A methionine at the very start of the target chain offers a hydrophobic foothold beside strands crowded with lysines and arginines. The target is a putative adenylyl cyclase CyaB from Bacteroidota, possibly a single domain of it, and the binder is a 76-residue minibinder. Every structure and binding verdict here comes from prediction, not measurement.

Target sequence: MKIKNFEFKAKVGDHEKYENLLLKLNPIDYGTDHQIDTYFNTPKGRLKLREIEGKESKLIDYNRENVQGSKKSDIFLYKHEKDEALKQILSNQMGIKVIVDKKRKIYGIDNVKFHFDTVENLGTFIEVEAIDETEAFTLEELKEQCDFYYDYFSIQKEQVEKLSYSDLLLQNLGVIKQ

Starting binder: GLTEEEIKELQNSRAIKVIEKYVIDKEGAEYTLEDLKDYIEDNGLDDIADEAIEAFWLIFENLLFWYLFSDELSDQ

In the starting model, a short binder strand pairs with the target's N-terminal strand, while helices 3 and 4 gather around target Met1. Helix 2 lies near target Leu77, and the acidic C-terminal stretch faces target Lys48, Arg50 and Lys58. Each step is built on and compared with the reference, the best design so far, which is initially the starting binder.

## Step 1: Glu20 and Phe60

Change glutamate 20 to aspartate and phenylalanine 60 to isoleucine, and predicted binding ends up far weaker. In the reference, binder Glu20 forms salt bridges with target Lys58 and Lys79, and binder Phe60 rests against target Met1, Ile3 and Glu135. The variant cannot be placed reliably. Either shorter side chain might fall short of its partners, but their effects are not separated.

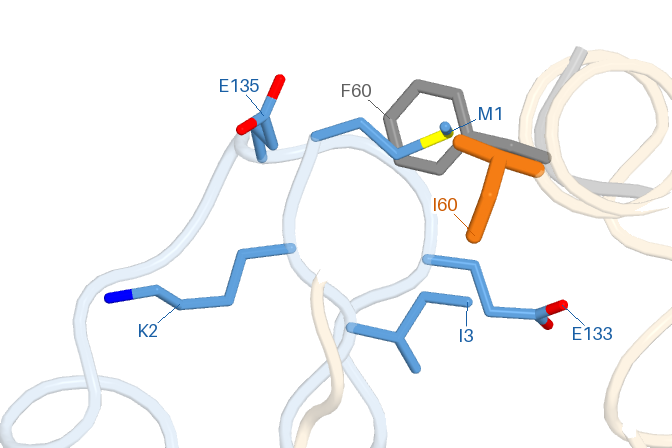
Phenylalanine 60 (gray) to isoleucine (orange), overlaid on the reference pose, with target Met1, Ile3 and Glu135 in blue. Each close-up shows one of several predicted models, with close polar atoms joined by dashes; the text goes by what most predictions agree on, which may be fewer bonds.

## Step 2: Phe60

The variant assessed here changes phenylalanine 60 to methionine, and its computed binding is far weaker than the reference's. No dependable bound arrangement emerges. Methionine is still hydrophobic, so the patch around target Met1 and Ile3 seems to prefer a broad, rigid ring on helix 4 to a flexible chain.

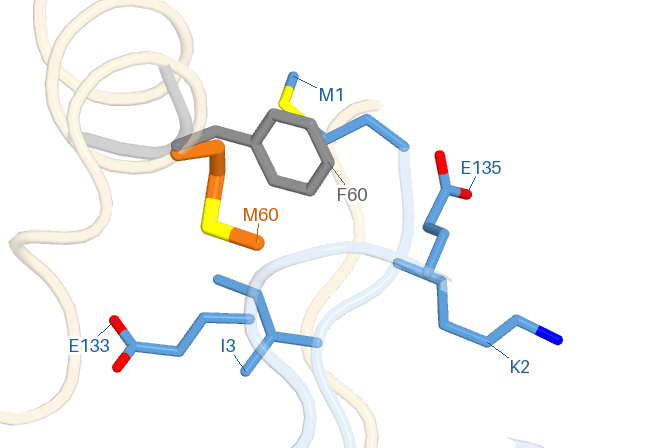
Phenylalanine 60 to methionine, overlaid on the reference pose beside target Met1, Ile3 and Glu135.

## Step 3: Trp57

Predicted binding after changing tryptophan 57 to lysine is much worse than that of the reference. Binder Trp57, on helix 4, lies against target Met1, whereas the lysine variant finds no convincing placement. Losing the large ring may unsettle that packing in this particular sequence.

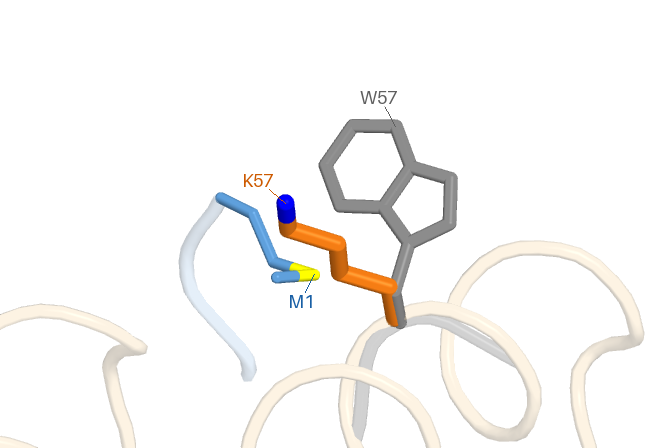
Tryptophan 57 to lysine, superimposed on the reference pose next to target Met1.

## Step 4: Asp25

Aspartate 25 to alanine renders the binder stickier toward the target in the model. Binder Asp25, on helix 2, only grazes target Tyr62 and Asn63; the alanine settles against target Ile75, as does neighbouring binder Ile24. Binder Lys17 gains a hydrogen bond to the backbone of target Leu77, while binder Gln11 and Trp66 let go of target Lys79 and Ile131, respectively. A methyl group probably suits this nonpolar spot better than a carboxylate. This variant becomes the reference.

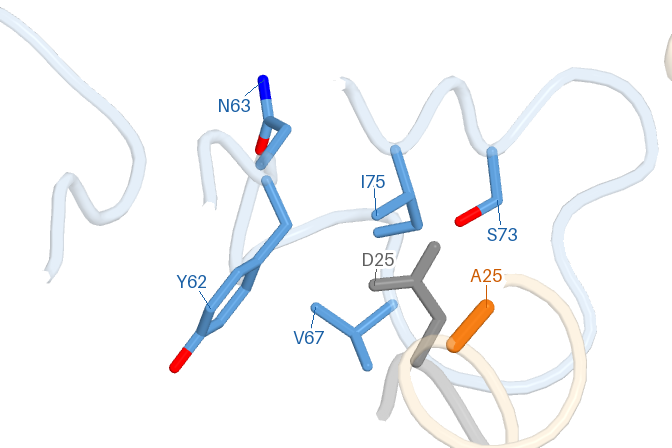
Aspartate 25 to alanine, with target Tyr62, Asn63 and Ile75.

## Step 5: Asp47 and Leu64

Change aspartate 47 to glutamate and leucine 64 to serine, and the design is expected to bind far more weakly. Binder Asp47 sits in a loop without a lasting target contact, and binder Leu64, on helix 5, merely brushes target Glu133. The variant has no trustworthy docked position, which these sparse contacts do not explain.

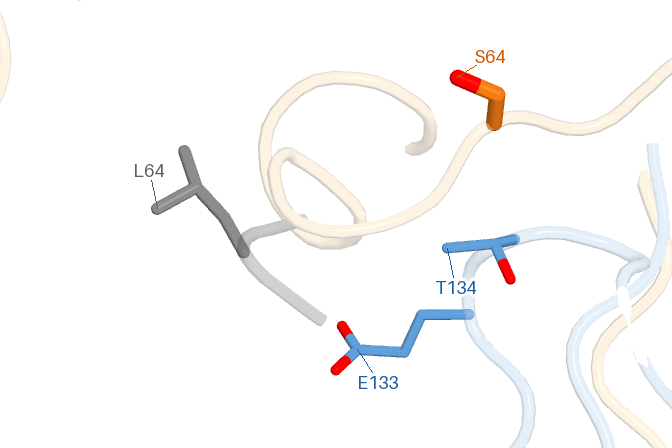
Leucine 64 to serine, overlaid on the reference pose near target Glu133 and Thr134.

## Step 6: Lys17 and Gly28

This variant combines lysine 17 to phenylalanine with glycine 28 to tyrosine, and its modelled binding falls far below the reference's. Binder Lys17 leans on target Leu77 and hydrogen-bonds to its backbone, while binder Gly28 has no regular partner. The new complex is unresolved. Phenylalanine cannot donate that side-chain bond, and tyrosine may strain the loop, so either could be responsible.

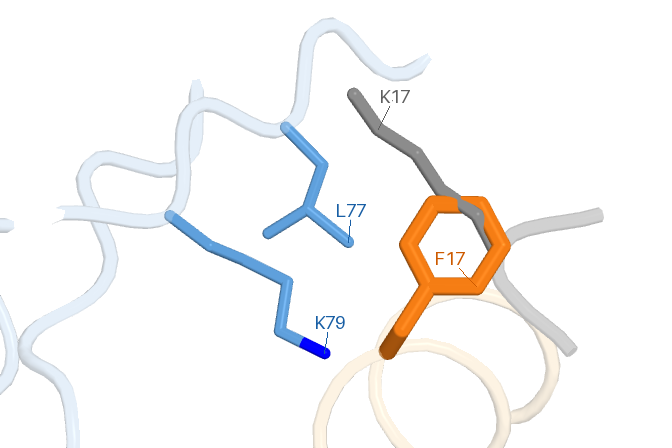
Lysine 17 to phenylalanine, laid over the reference pose with target Leu77 and Lys79.

## Step 7: Asp75

Computed binding after changing aspartate 75 to isoleucine is worse than the reference's. Binder Asp75 pairs with the positive charges of target Lys48 and Arg50, despite lying near target Asp37. Isoleucine only skims Lys48 and Arg50. Elsewhere, binder Lys17 loses target Leu77, although binder Trp66 regains target Ile131. The salt bridges appear to outweigh any repulsion from the nearby acid.

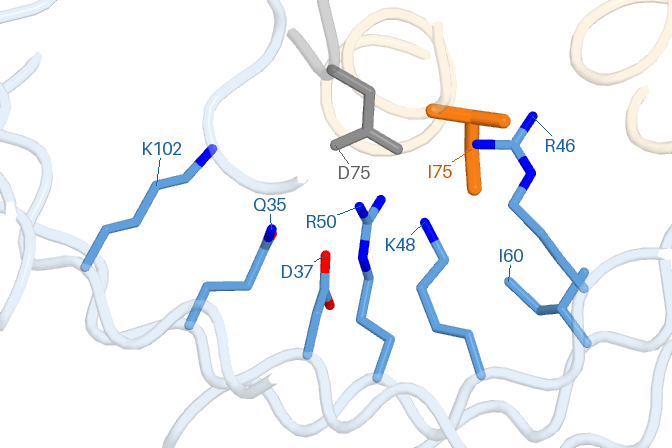
Aspartate 75 to isoleucine, among target Asp37, Lys48, Arg50 and Ile60.

## Step 8: Glu72

Glutamate 72 to arginine makes the binder far less sticky, by prediction. Binder Glu72, on helix 5, forms salt bridges with target Arg50 and Lys58, and with arginine there is no credible bound structure. Reversing the charge probably turns attraction into repulsion.

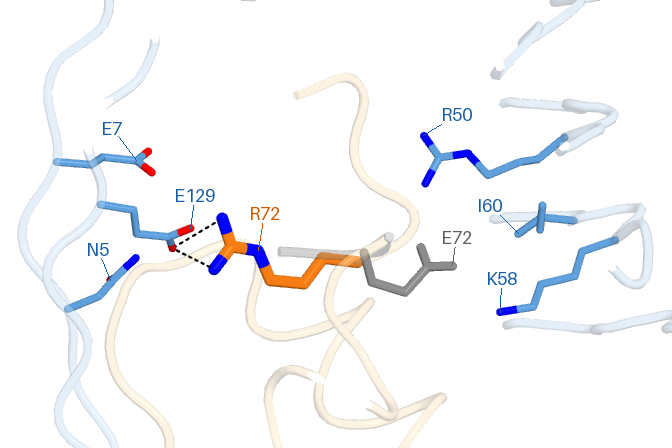
Glutamate 72 to arginine, with target Glu7, Arg50 and Lys58.

## Step 9: Lys26 and Phe60

Change lysine 26 to isoleucine and phenylalanine 60 to glutamine, and the result is a much weaker predicted binder. Binder Lys26 makes no persistent target contact, whereas binder Phe60 covers target Met1 and Ile3. The variant's placement is uncertain. A polar amide plausibly fits that patch poorly, in line with step 2, though position 26 may contribute.

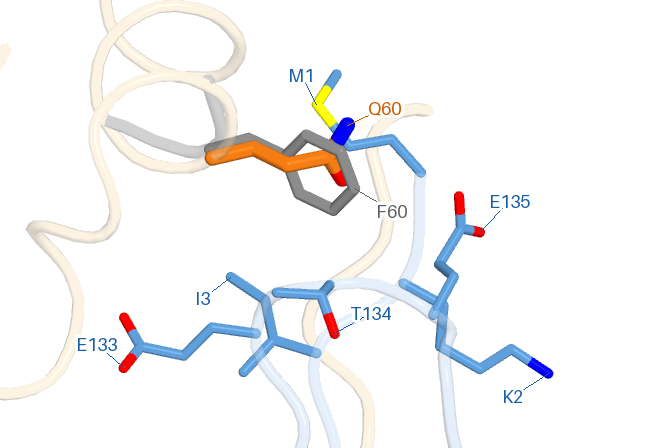
Phenylalanine 60 to glutamine, superimposed on the reference pose by target Met1, Ile3 and Glu135.

## Step 10: Trp57 in the Ala25 background

Under assessment is tryptophan 57 to lysine, now alongside Ala25, and predicted binding is stronger than the reference's. Like the tryptophan, binder Lys57 lies against target Met1. Binder Leu33 trades its packing against Met1 for a backbone hydrogen bond with it, binder Phe56 reaches target Ile3, and binder Phe60 adds target Lys2.

The same substitution fares badly in step 3, where the only difference is Asp25. Perhaps a better-seated helix 2 lets this region rearrange around a slimmer side chain. Lys57 joins Ala25 in the reference.

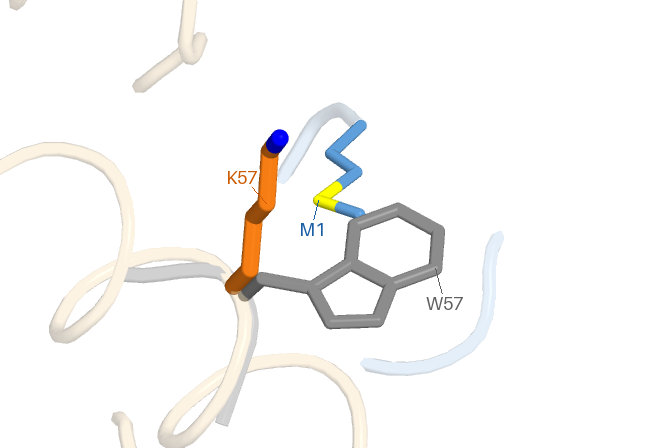
Tryptophan 57 to lysine, beside target Met1.

## Step 11: Leu45

Modelled binding after changing leucine 45 to tyrosine is on par with the reference's. Binder Leu45 occupies a loop with no sustained target contact. Tyrosine just reaches target Ile75, while binder Tyr31 loses its packing against target Ile3. Neither shift seems to matter much, and Leu45 stays.

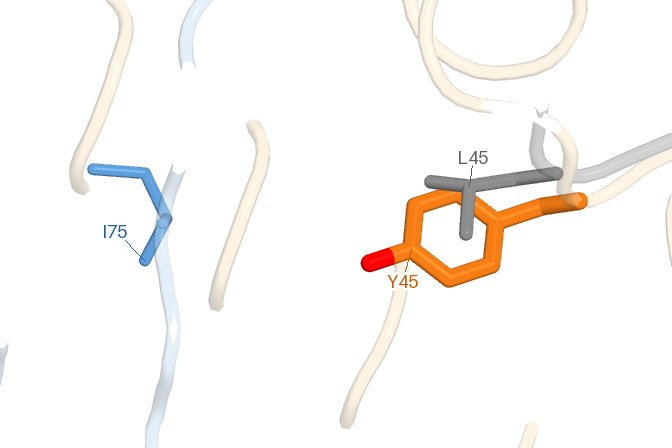
Leucine 45 to tyrosine, near target Ile75.

## Step 12: Leu33

Leucine 33 to methionine leaves the binder no more or less sticky in the prediction. This helix 3 position keeps its backbone hydrogen bond with target Met1, and the new side chain also nestles against that residue. The main-chain bond, available to either amino acid, may be what counts. The reference keeps Leu33.

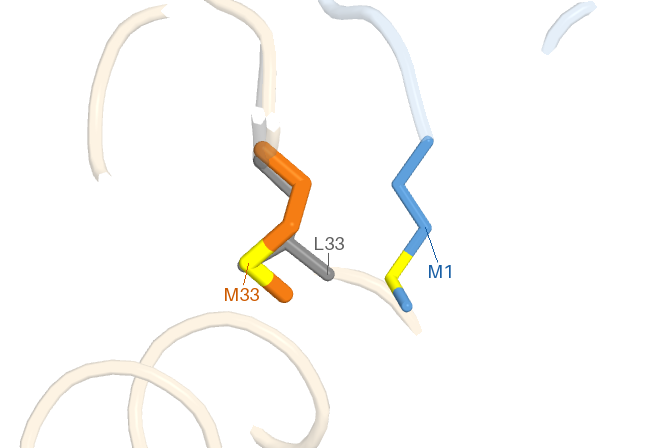
Leucine 33 to methionine, next to target Met1.

## Step 13: Ala29 and Thr32

Change alanine 29 to proline and threonine 32 to serine, and computed binding comes out stronger. Binder Pro29 preserves the backbone hydrogen bond with target Asn5, and binder Ser32 still touches target Lys2. Binder Glu30 and Leu33 gain packing against target Lys4 and Met1, respectively, though binder Phe56 leaves Met1. Binder Asp71 gains a salt bridge with target Arg50 and no longer sits close to target Asp33.

Proline may stiffen the loop entering the binder's strand, but neither substitution is tested alone. Both pass into the reference.

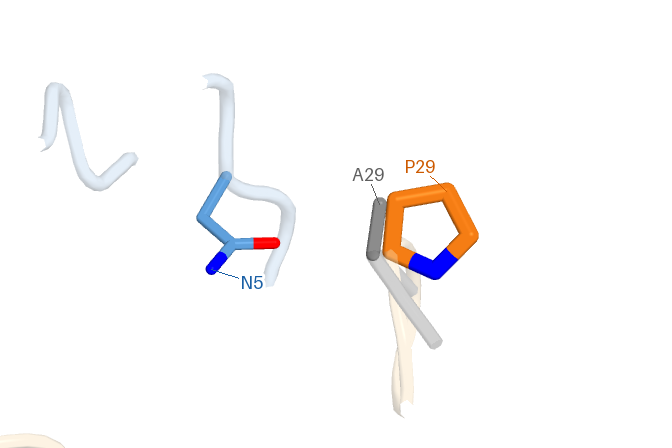
Alanine 29 to proline, beside target Asn5.

## Step 14: Leu45 in the Pro29 and Ser32 background

Leucine 45 to tyrosine is assessed on the updated reference, and predicted binding is about equal. Neither side chain engages the target consistently. Binder Glu20 and Ile24 pick up packing against target Lys79 and Leu77, respectively, while binder Asp71 loses its salt bridge with target Arg50. The substitution is not retained.

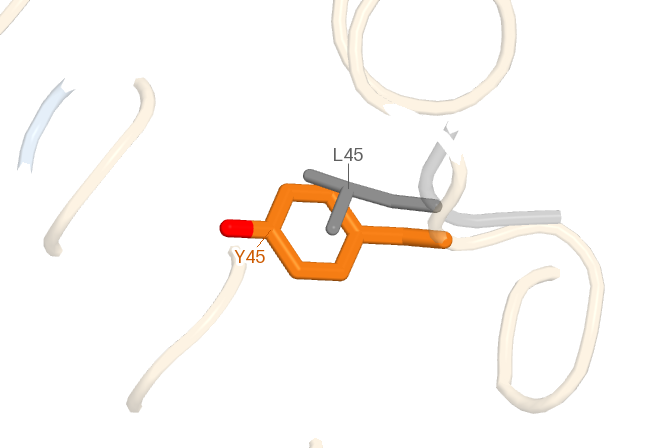
Leucine 45 to tyrosine, with no target residue near enough to draw.

## Step 15: Phe56

Expected binding after changing phenylalanine 56 to methionine is far worse than the reference's. Binder Phe56, on helix 4, presses against target Ile3, but methionine keeps no stable contact. Binder Leu33 and Phe60 lose packing against target Met1 and Lys2, respectively, and the backbone of binder Ala25 loses its hydrogen bond to target Arg64. These scattered losses suggest that the ring also braces the binding face.

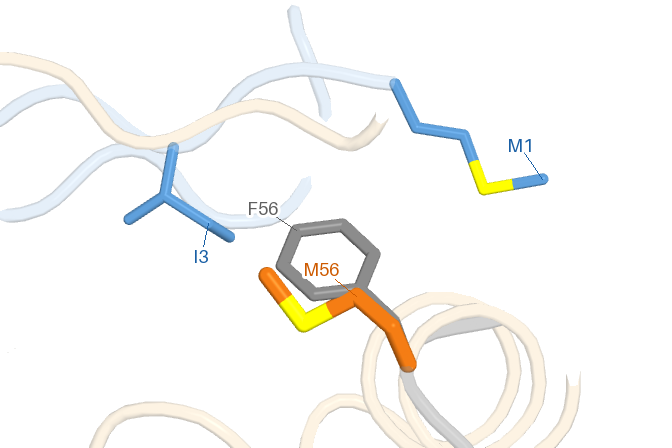
Phenylalanine 56 to methionine, with target Met1 and Ile3.

## Step 16: Phe60

Phenylalanine 60 to isoleucine, this time alone, renders the binder less sticky in the model. Binder Ile60 still meets target Met1 and Ile3 but misses Lys2 and Glu135. Binder Glu61 gains contact with target Met1, yet binder Phe56 loses target Ile3, and binder Asp71 loses its salt bridges with target Arg50 and Lys58. A branched aliphatic group apparently fills only part of the ring's role. The reference stands.

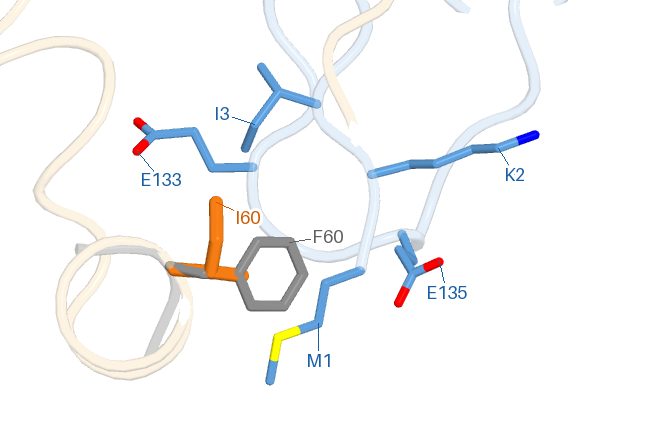
Phenylalanine 60 to isoleucine, among target Met1, Lys2, Ile3 and Glu135.

## The highest-ranked design

The step 13 variant ranks highest, with predicted binding far better than the starting binder's. It carries aspartate 25 to alanine, alanine 29 to proline, threonine 32 to serine and tryptophan 57 to lysine.

Final sequence: GLTEEEIKELQNSRAIKVIEKYVIAKEGPEYSLEDLKDYIEDNGLDDIADEAIEAFKLIFENLLFWYLFSDELSDQ

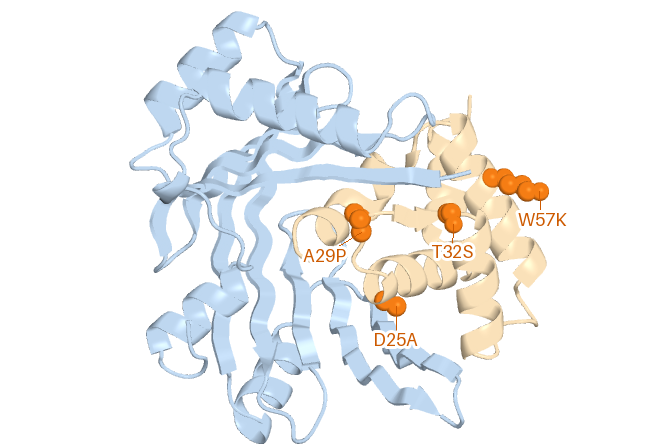
The whole final complex, with the target pale blue, the binder pale orange and the side chains that differ from the start as orange spheres.

## What this target wants

Around target Met1 and Ile3, the predictions favor aromatic rings at binder positions 56 and 60, where every replacement tried for phenylalanine ranks lower. Alongside them, binder positions 29, 31 and 33 hydrogen-bond through their backbones to target Asn5, Ile3 and Met1. Binder Pro29 and Ser32 are favored as a pair, and position 33 accepts leucine or methionine.

Facing target Lys48, Arg50 and Lys58, the models prefer acids at binder positions 72 and 75, with Asp71 adding further salt bridges. On helix 2 they prefer small, nonpolar Ala25 to aspartate beside target Ile75. Binder Lys17 and Glu20 supply polar contacts on that helix, though neither is varied alone. Binder Phe65 and Trp66 sit by target Glu133 and remain untested, while position 45 is indifferent to tyrosine.

The predictions argue against trading the rings at 56 and 60 for nonaromatic side chains, and against neutralizing position 75 or reversing the charge at 72. They also caution against judging a substitution apart from its background, since binder Lys57 is favored here only with Ala25 in place.